Sequence variants of an antibody Fv against a DUF1904 domain-containing protein

The target is a DUF1904 domain-containing protein from Mollicutes.

Target sequence: MPIIKFSGLEKEQVNQFSKNIQTIAELVKADPKNIFVIWENSEVFVTEPSTKPIYVTVEWMARPDKEQLLADFIVDYFKDYSQKVWVFFTDVNSKLYAHRKKLG

Starting Fv, numbered sequentially along each chain: VH: QVQLVQSGAEVKKPGSSVKVSCKASGGTLTSYVVNWVRQAPGQGLEWMGGILVVGDKTNYAQKFQGRVTITADKSTSTAYMELSSLRSEDTAVYYCARESMMKLQNPSDKVVWGQGTTVTVSS VL: QSVLTQPPSASGTPGQRVTISCSGSSSIMEKFLVNWYQQLPGTAPKLLIYDDDERGSGVPDRFSGSKSGTSASLAISGLQSEDEADYYCAAVDNLKVYSVFGGGIKLTVL

A model of the two together, with the target as the first chain:
Amino acid sequence: MPIIKFSGLEKEQVNQFSKNIQTIAELVKADPKNIFVIWENSEVFVTEPSTKPIYVTVEWMARPDKEQLLADFIVDYFKDYSQKVWVFFTDVNSKLYAHRKKLG
Amino acid sequence: QVQLVQSGAEVKKPGSSVKVSCKASGGTLTSYVVNWVRQAPGQGLEWMGGILVVGDKTNYAQKFQGRVTITADKSTSTAYMELSSLRSEDTAVYYCARESMMKLQNPSDKVVWGQGTTVTVSS
Amino acid sequence: QSVLTQPPSASGTPGQRVTISCSGSSSIMEKFLVNWYQQLPGTAPKLLIYDDDERGSGVPDRFSGSKSGTSASLAISGLQSEDEADYYCAAVDNLKVYSVFGGGIKLTVL
Repeated sequence: MPIIKFSGLEKEQVNQFSKNIQTIAELVKADPKNIFVIWENSEVFVTEPSTKPIYVTVEWMARPDKEQLLADFIVDYFKDYSQKVWVFFTDVNSKLYAHRKKLG
Repeated sequence: QVQLVQSGAEVKKPGSSVKVSCKASGGTLTSYVVNWVRQAPGQGLEWMGGILVVGDKTNYAQKFQGRVTITADKSTSTAYMELSSLRSEDTAVYYCARESMMKLQNPSDKVVWGQGTTVTVSS
Repeated sequence: QSVLTQPPSASGTPGQRVTISCSGSSSIMEKFLVNWYQQLPGTAPKLLIYDDDERGSGVPDRFSGSKSGTSASLAISGLQSEDEADYYCAAVDNLKVYSVFGGGIKLTVL
């Protein structure tokens, strides 16, 4: 269950990215219903603002075998917009609750 | 701009094998499908097979199953197609093409073709 | 036999609108996305249309694609002499690593 959070983009840019949820699910062998794309209404400040920096955090139960794939997908998607796309992965524990049940 | 640069023309004898390379310059192959398509003289385009480079997922057209092997090397951004047991009817131009799976990607990168590699099979 | 069927040739005069067809089974045409390619003599194919109806980069808006039922169509309006080429449809499922081409159609501009 990856939760993909974008800072440094407009809401519409992230909405357009989210149209790839089904593709991402099949590439990383995940259920598309468990993929979340979040627009963080945040600016990214760097020393070279002309790079149009994008900061991406992915909260995911440890999938080290798929991290490079997802990171490359995100970088490639924004390659014509940004010269600085940073993707950071955070391993989440199994303390996931939904529908009044523990799922993880 | 990404370019696909293929290896040079080859002349082969029947029964031998050929291995054609396809190198991405100015981009990667990792999150893409690389298809191999051939065109015999005066004929149409014929899909031979492809590879989703991540995870080495291959699929081959039934006609070539057992004779074709498609591989890729992520570190050199190069895909390969090997065709064995060559016959005169395998004389063709062999193309590689990189296709994106992304929705609403920059259209210039949606499908990129190599320049083609002429393979001639003769005695 | 090709899985996708195209007529072998078509013709038109400058300024005309021509429509080039591509047909297949319902299982192919309903499941897969259609690409259209233009091929000039001695060159690699060029992408015109992807995902049934999206224009490739630098492709003039006089080229349009559509898909309905078991048929896909490429329309060329304002036909020009440089449109004389071979045109291929392809049905694509990239996640299954599957592609198939139609037999191609030679367009002559008279």

All structures and outcomes described here are computational predictions, and none has been checked by experiment.

The first variant changes L to G at heavy position 104, in CDR-H3, where the leucine only grazes target Y77. With this mutation present, the hold on the target is predicted to tighten. The glycine forms a backbone hydrogen bond to Y77, and heavy T30 and S31 come to rest against target D72 and D76, respectively. Removing a bulky, little-used side chain may let the loops settle closer. This variant becomes the parent sequence.

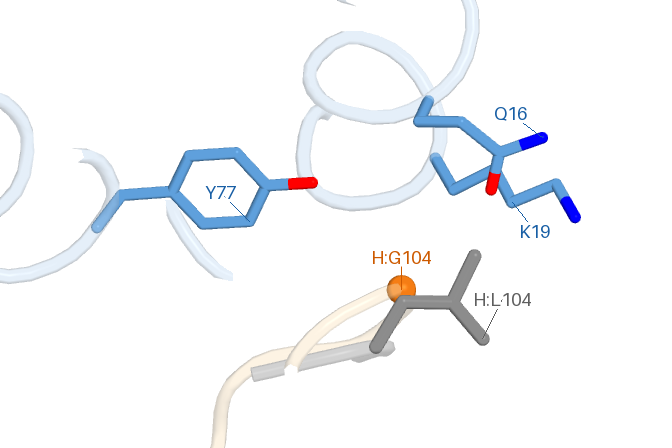
L to G at heavy position 104, with the old residue in gray, the new one in orange and target Q16, K19 and Y77 in blue. The close-ups each come from a single predicted structure, whose polar contacts are dashed; the text counts only contacts that most of the models share.

In CDR-H2, G to L at heavy position 55 replaces a residue in marginal contact with target L69. The variant is likely to bind about as well as the parent sequence, which is retained. The leucine lies against target L27 and L69, but heavy T30 loses its contact with target D72, so gain and loss may cancel.

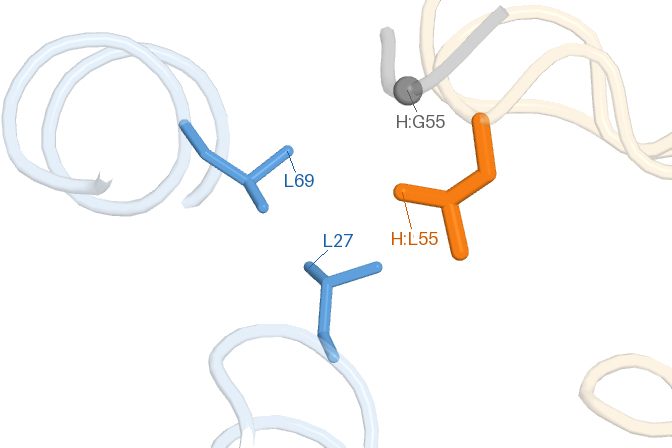
G to L at heavy position 55, beside target L27 and L69.

In CDR-H1, S to F at heavy position 31 removes a serine that hydrogen-bonds to target D76 and to the backbone of target D72. The mutation can be regarded as a large upgrade to predicted binding. The phenylalanine contacts target L27, L69, D72, F73 and D76, and burying this partly hydrophobic helical surface probably outweighs the lost hydrogen bonds. Heavy K103 gains a backbone hydrogen bond to target Y77, while heavy T30 and V54 lose their packing against target D72 and L69. F31 is carried forward.

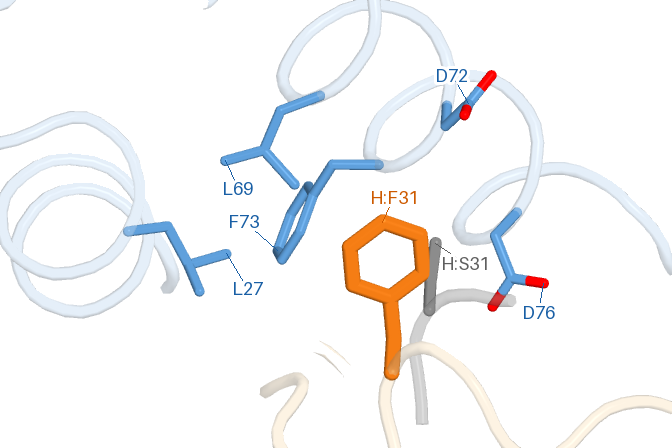
S to F at heavy position 31, among target L27, L69, D72, F73 and D76.

The mutation E to G at light position 30 affects a CDR-L1 residue with no stable target contact. With glycine in place, the hold on the target is expected to stay much the same. The glycine makes no lasting contact either, which presumably explains why the charge is dispensable. The parent sequence is unchanged.

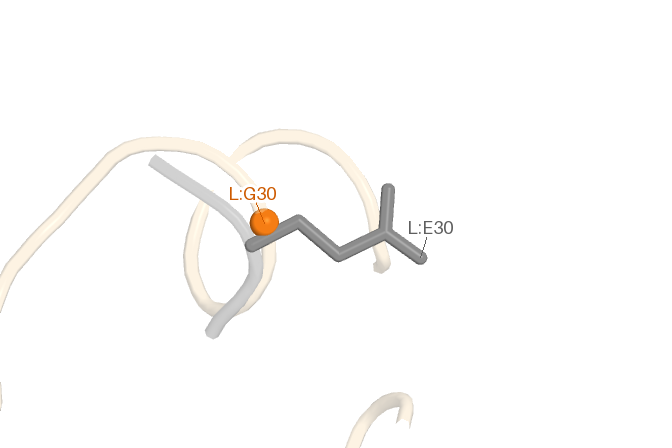
E to G at light position 30, with no target residue near enough to show.

Next comes Q to W at heavy position 105, where the glutamine rests on target Y77. This variant is predicted to bind about as avidly as the parent sequence and is not adopted. The tryptophan reaches target Q13 and Q16, with backbone hydrogen bonds to Q16 and Y77, but heavy G104 loses its own bond to Y77. The large ring appears to redistribute contacts without a net benefit.

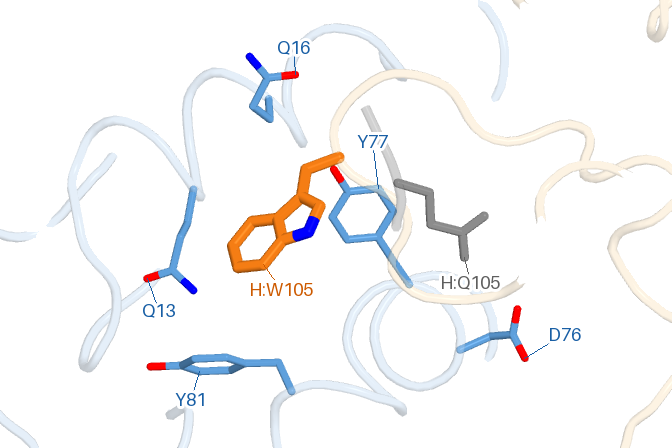
Q to W at heavy position 105, with target Q13, Q16, D76, Y77 and Y81.

In CDR-L1, F to L at light position 32 replaces a ring that does not consistently touch the target. This is best read as a neutral mutation for predicted binding, and it is not kept. The leucine likewise stays out of the interface, suggesting that the target has little use for either side chain.

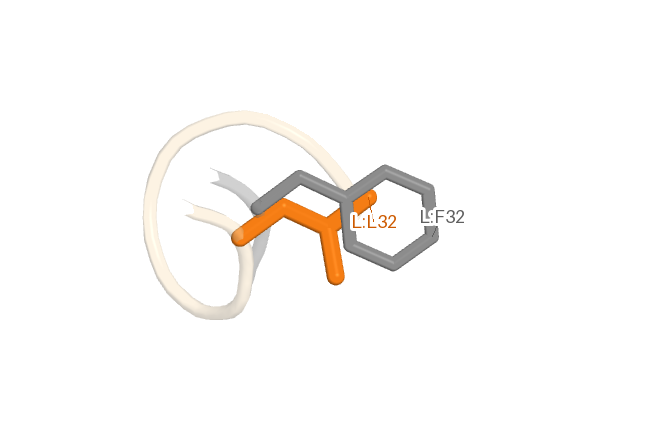
F to L at light position 32, too far from the target for any of its residues to be drawn.

One variant pairs V to P at heavy position 53 with K to Y at light position 96. Neither original residue has a persistent target contact. With both mutations present, the modelled hold on the target remains about level. The proline makes no stable contact, and the tyrosine only brushes target E26. Heavy V54 gains packing against target L27 while heavy Q105 loses it against target Y77, possibly an even exchange. Neither mutation is retained.

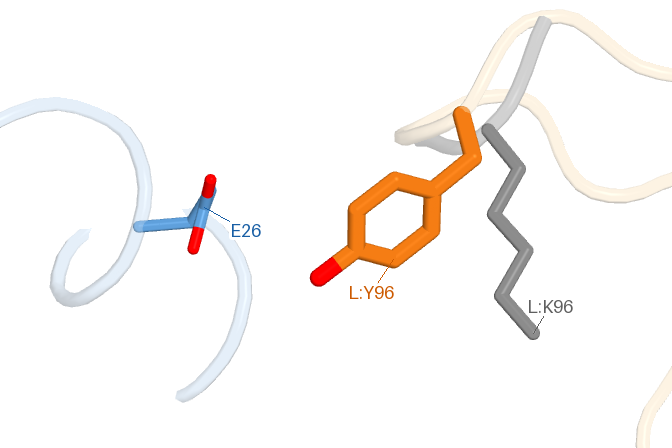
K to Y at light position 96, near target E26.

The mutation V to L at heavy position 54 lengthens a side chain that lightly touches target L27 and L69. The variant is predicted to bind far less avidly than the parent sequence and is discarded. The leucine actually packs more fully against L69, so the contacts do not explain the loss. One possibility is that the loop depends on the compact, beta-branched shape of valine.

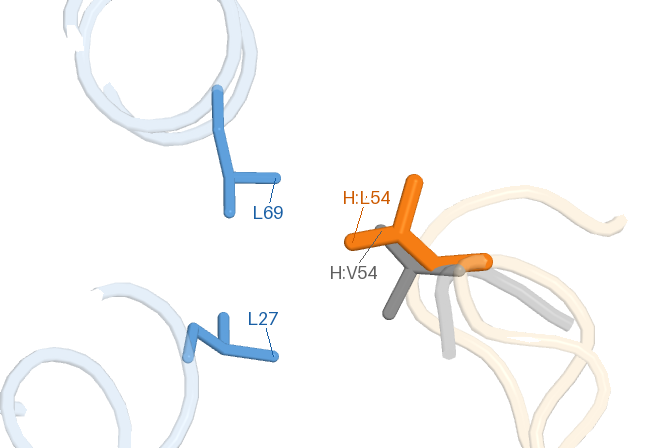
V to L at heavy position 54, beside target L27 and L69.

A charge reversal, D to K at heavy position 109, replaces an aspartate that forms a salt bridge with target K79 but lies near the like charge of target D80. It counts as neutral for predicted binding. The lysine contacts D80 and forms a salt bridge with it, while heavy Y32 loses a hydrogen bond to K79. With opposite charges side by side, the target can apparently partner either residue. The parent sequence keeps D109.

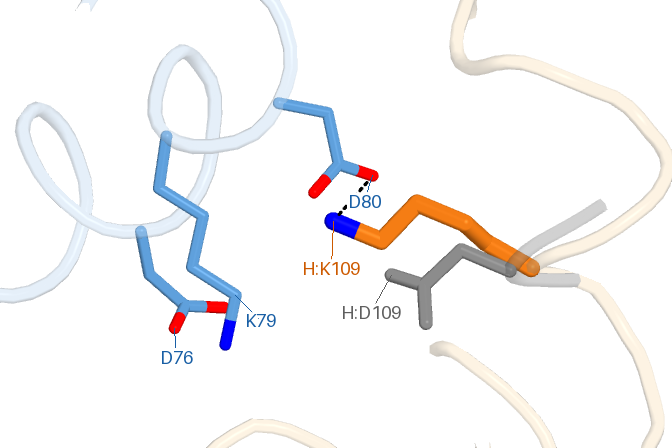
D to K at heavy position 109, with target D76, K79 and D80.

The mutation F to M at heavy position 31 replaces the ring that spans target L27, L69, D72, F73 and D76. With methionine present, the hold on the target is predicted to loosen. The new side chain keeps D72, F73 and D76 but loses both leucines. A slender, flexible chain probably covers this patch less completely than a broad ring, and F31 stays.

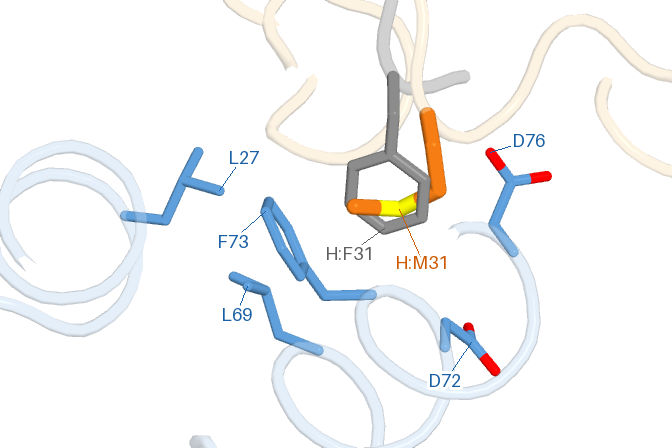
F to M at heavy position 31, among target L27, L69, D72, F73 and D76.

Another variant combines F to Y at heavy position 31 with D to S at heavy position 109, altering both that ring and the salt bridge partner of target K79. It is likely to bind far less avidly than the parent sequence and is set aside. The tyrosine keeps the ring's contacts and hydrogen-bonds to target D76, whereas the serine has no stable contact. Heavy Y32 switches its hydrogen bond from K79 to D76, heavy V54 replaces heavy M101 against target L27, heavy K57 pairs with target E26, and light L95 leaves target T23. The hydroxyl may shift the pose, or releasing K79 may be costly, but the two effects cannot be separated here.

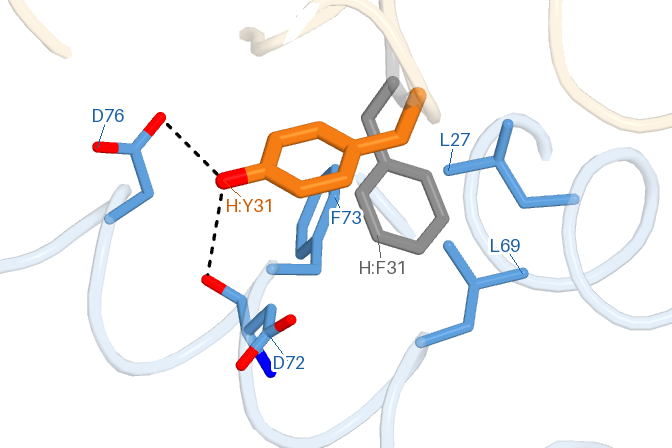
F to Y at heavy position 31, with the previous binder overlaid on the new pose beside target L27, L69, D72, F73 and D76.

In CDR-H3, M to E at heavy position 102 replaces a methionine lying against target F73, D76 and Y77. The mutation amounts to a large downgrade to predicted binding and is not kept. The glutamate still touches F73 and Y77 but brings its negative charge close to D76, and heavy M101 loses contact with target L27. Repulsion and the cost of burying a carboxylate against aromatic rings are plausible causes.

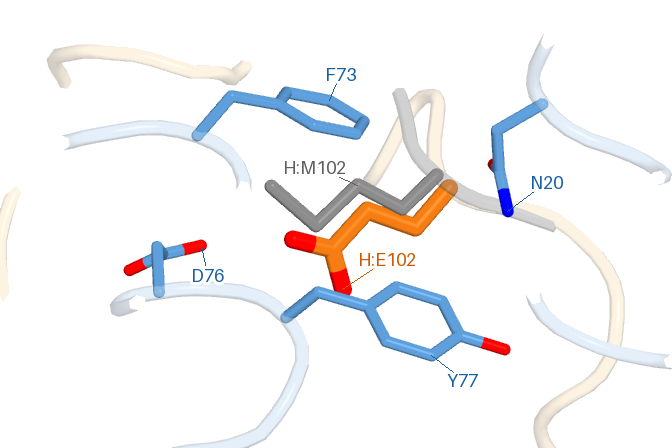
M to E at heavy position 102, with target N20, F73, D76 and Y77.

The next variant joins G to L at heavy position 55 with Q to I at heavy position 105. In the parent sequence, the glycine has no stable contact and the glutamine rests on target Y77. Provided both mutations are present, the hold on the target is expected to tighten. The leucine meets target L27 and the isoleucine packs against Y77, although heavy K103 loses its backbone hydrogen bond to Y77. Better hydrophobic matching is a likely reason. Heavy L55 was neutral in an earlier background and I105 is not examined alone, so the credit belongs to the pair. Both enter the parent sequence.

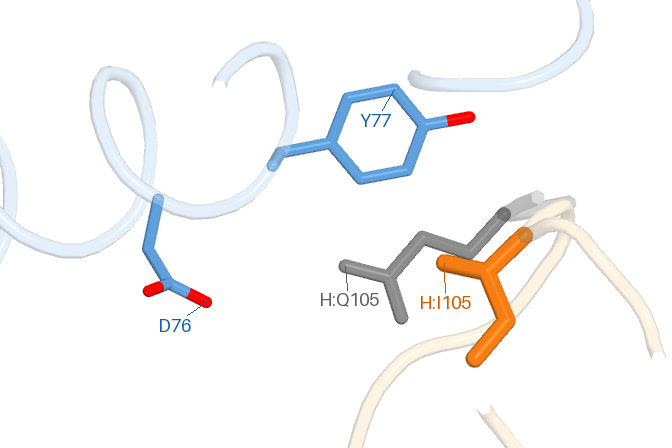
Q to I at heavy position 105, beside target D76 and Y77.

The mutation F to Y at heavy position 31 is then combined with M to R at heavy position 102. The phenylalanine contacts target L69, D72, F73 and D76, and the methionine contacts target F73, D76 and Y77. This variant is predicted to bind far less avidly than the parent sequence and is dropped. The tyrosine hydrogen-bonds to the F73 backbone but leaves L69 and D72. The arginine forms a salt bridge with D76, yet loses Y77 and approaches the like charge of target K79. Heavy Y32 and D109 release K79, and heavy I105 leaves Y77. New contacts with target T23, E26 and L27 apparently cannot offset a more polar core, although neither mutation can be blamed alone.

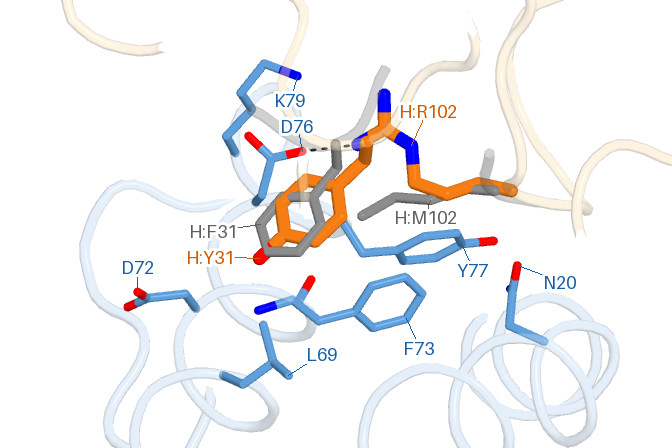
F to Y at heavy position 31 and M to R at heavy position 102, with target N20, L69, D72, F73, D76, Y77 and K79.

In CDR-L2, D to N at light position 52 removes a charge from a residue with no lasting target contact. The mutation can be considered neutral for computed binding. The asparagine also stays clear of the target, so the charge is probably too remote to matter. The parent sequence stands.

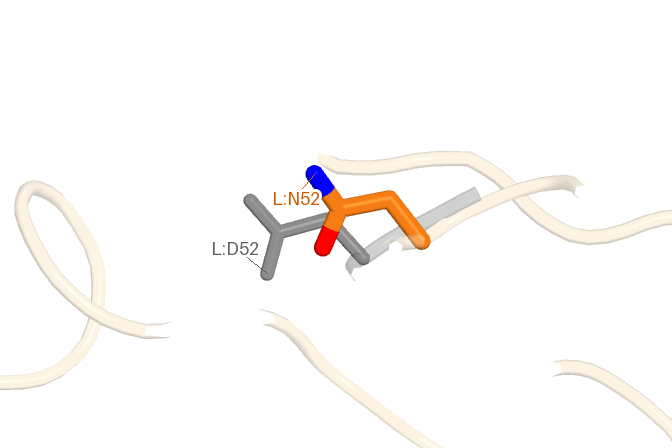
D to N at light position 52, with no target residue within drawing range.

The mutation K to I at heavy position 103 replaces a lysine that lies against target K19 and makes a backbone hydrogen bond to target N20. With isoleucine present, the predicted hold on the target is about the same. Both contacts persist and a backbone hydrogen bond to target Y77 appears, while heavy V54 takes over from heavy L55 against target L27. The position seems to rely on its backbone and aliphatic carbons more than on charge. The mutation is not adopted.

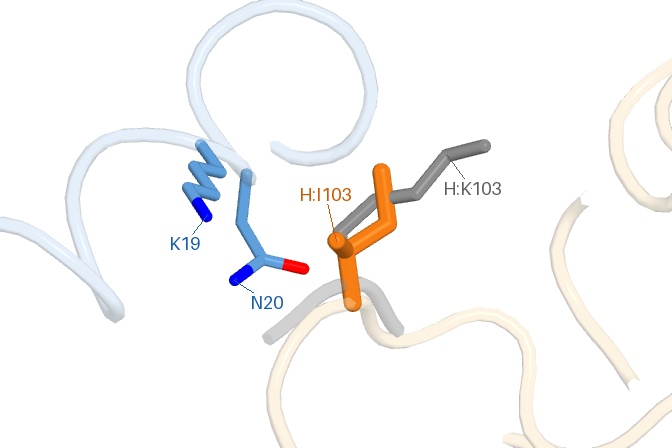
K to I at heavy position 103, beside target K19 and N20.

The best design overall carries S to F at position 31, G to L at position 55, L to G at position 104 and Q to I at position 105, all in the heavy chain. It is predicted to bind far better than the starting Fv, and its interface is modelled with confidence.

Final Fv: VH: QVQLVQSGAEVKKPGSSVKVSCKASGGTLTFYVVNWVRQAPGQGLEWMGGILVVLDKTNYAQKFQGRVTITADKSTSTAYMELSSLRSEDTAVYYCARESMMKGINPSDKVVWGQGTTVTVSS VL: QSVLTQPPSASGTPGQRVTISCSGSSSIMEKFLVNWYQQLPGTAPKLLIYDDDERGSGVPDRFSGSKSGTSASLAISGLQSEDEADYYCAAVDNLKVYSVFGGGIKLTVL

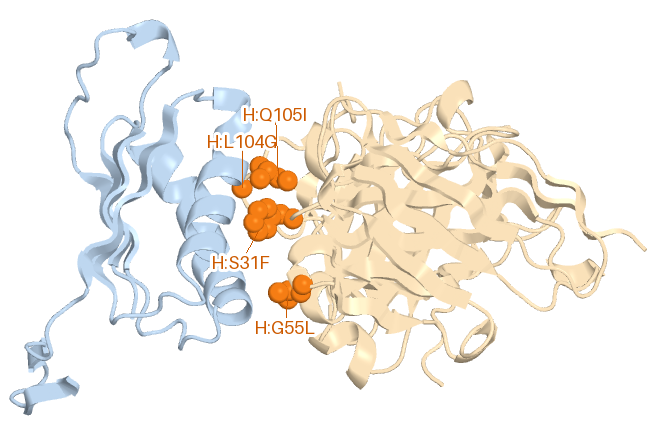
The final complex, with the target in pale blue, the binder in pale orange and the side chains that differ from the start as orange spheres.

The predictions favor hydrophobic coverage of the target helices around L27, L69, F73 and Y77, supplied by the heavy chain. Phenylalanine is preferred to serine or methionine at heavy position 31, and uncharged methionine suits position 102. Glycine at heavy position 104 allows a backbone hydrogen bond to target Y77, and the aliphatic heavy L55 and I105 are favored as a pair. Around this core, heavy M101 covers target T23 and L27, heavy Y32 and D109 engage target K79, and light L95 rests on target E26. Heavy position 103 accepts lysine or isoleucine and position 109 either charge, while the light-chain mutations examined offer no gain.

The predictions argue against glutamate at heavy position 102, leucine at heavy position 54, and tyrosine at heavy position 31 in either combination examined. On this surface, an added hydrogen bond or salt bridge is not expected to repay the loss of well-fitted nonpolar packing.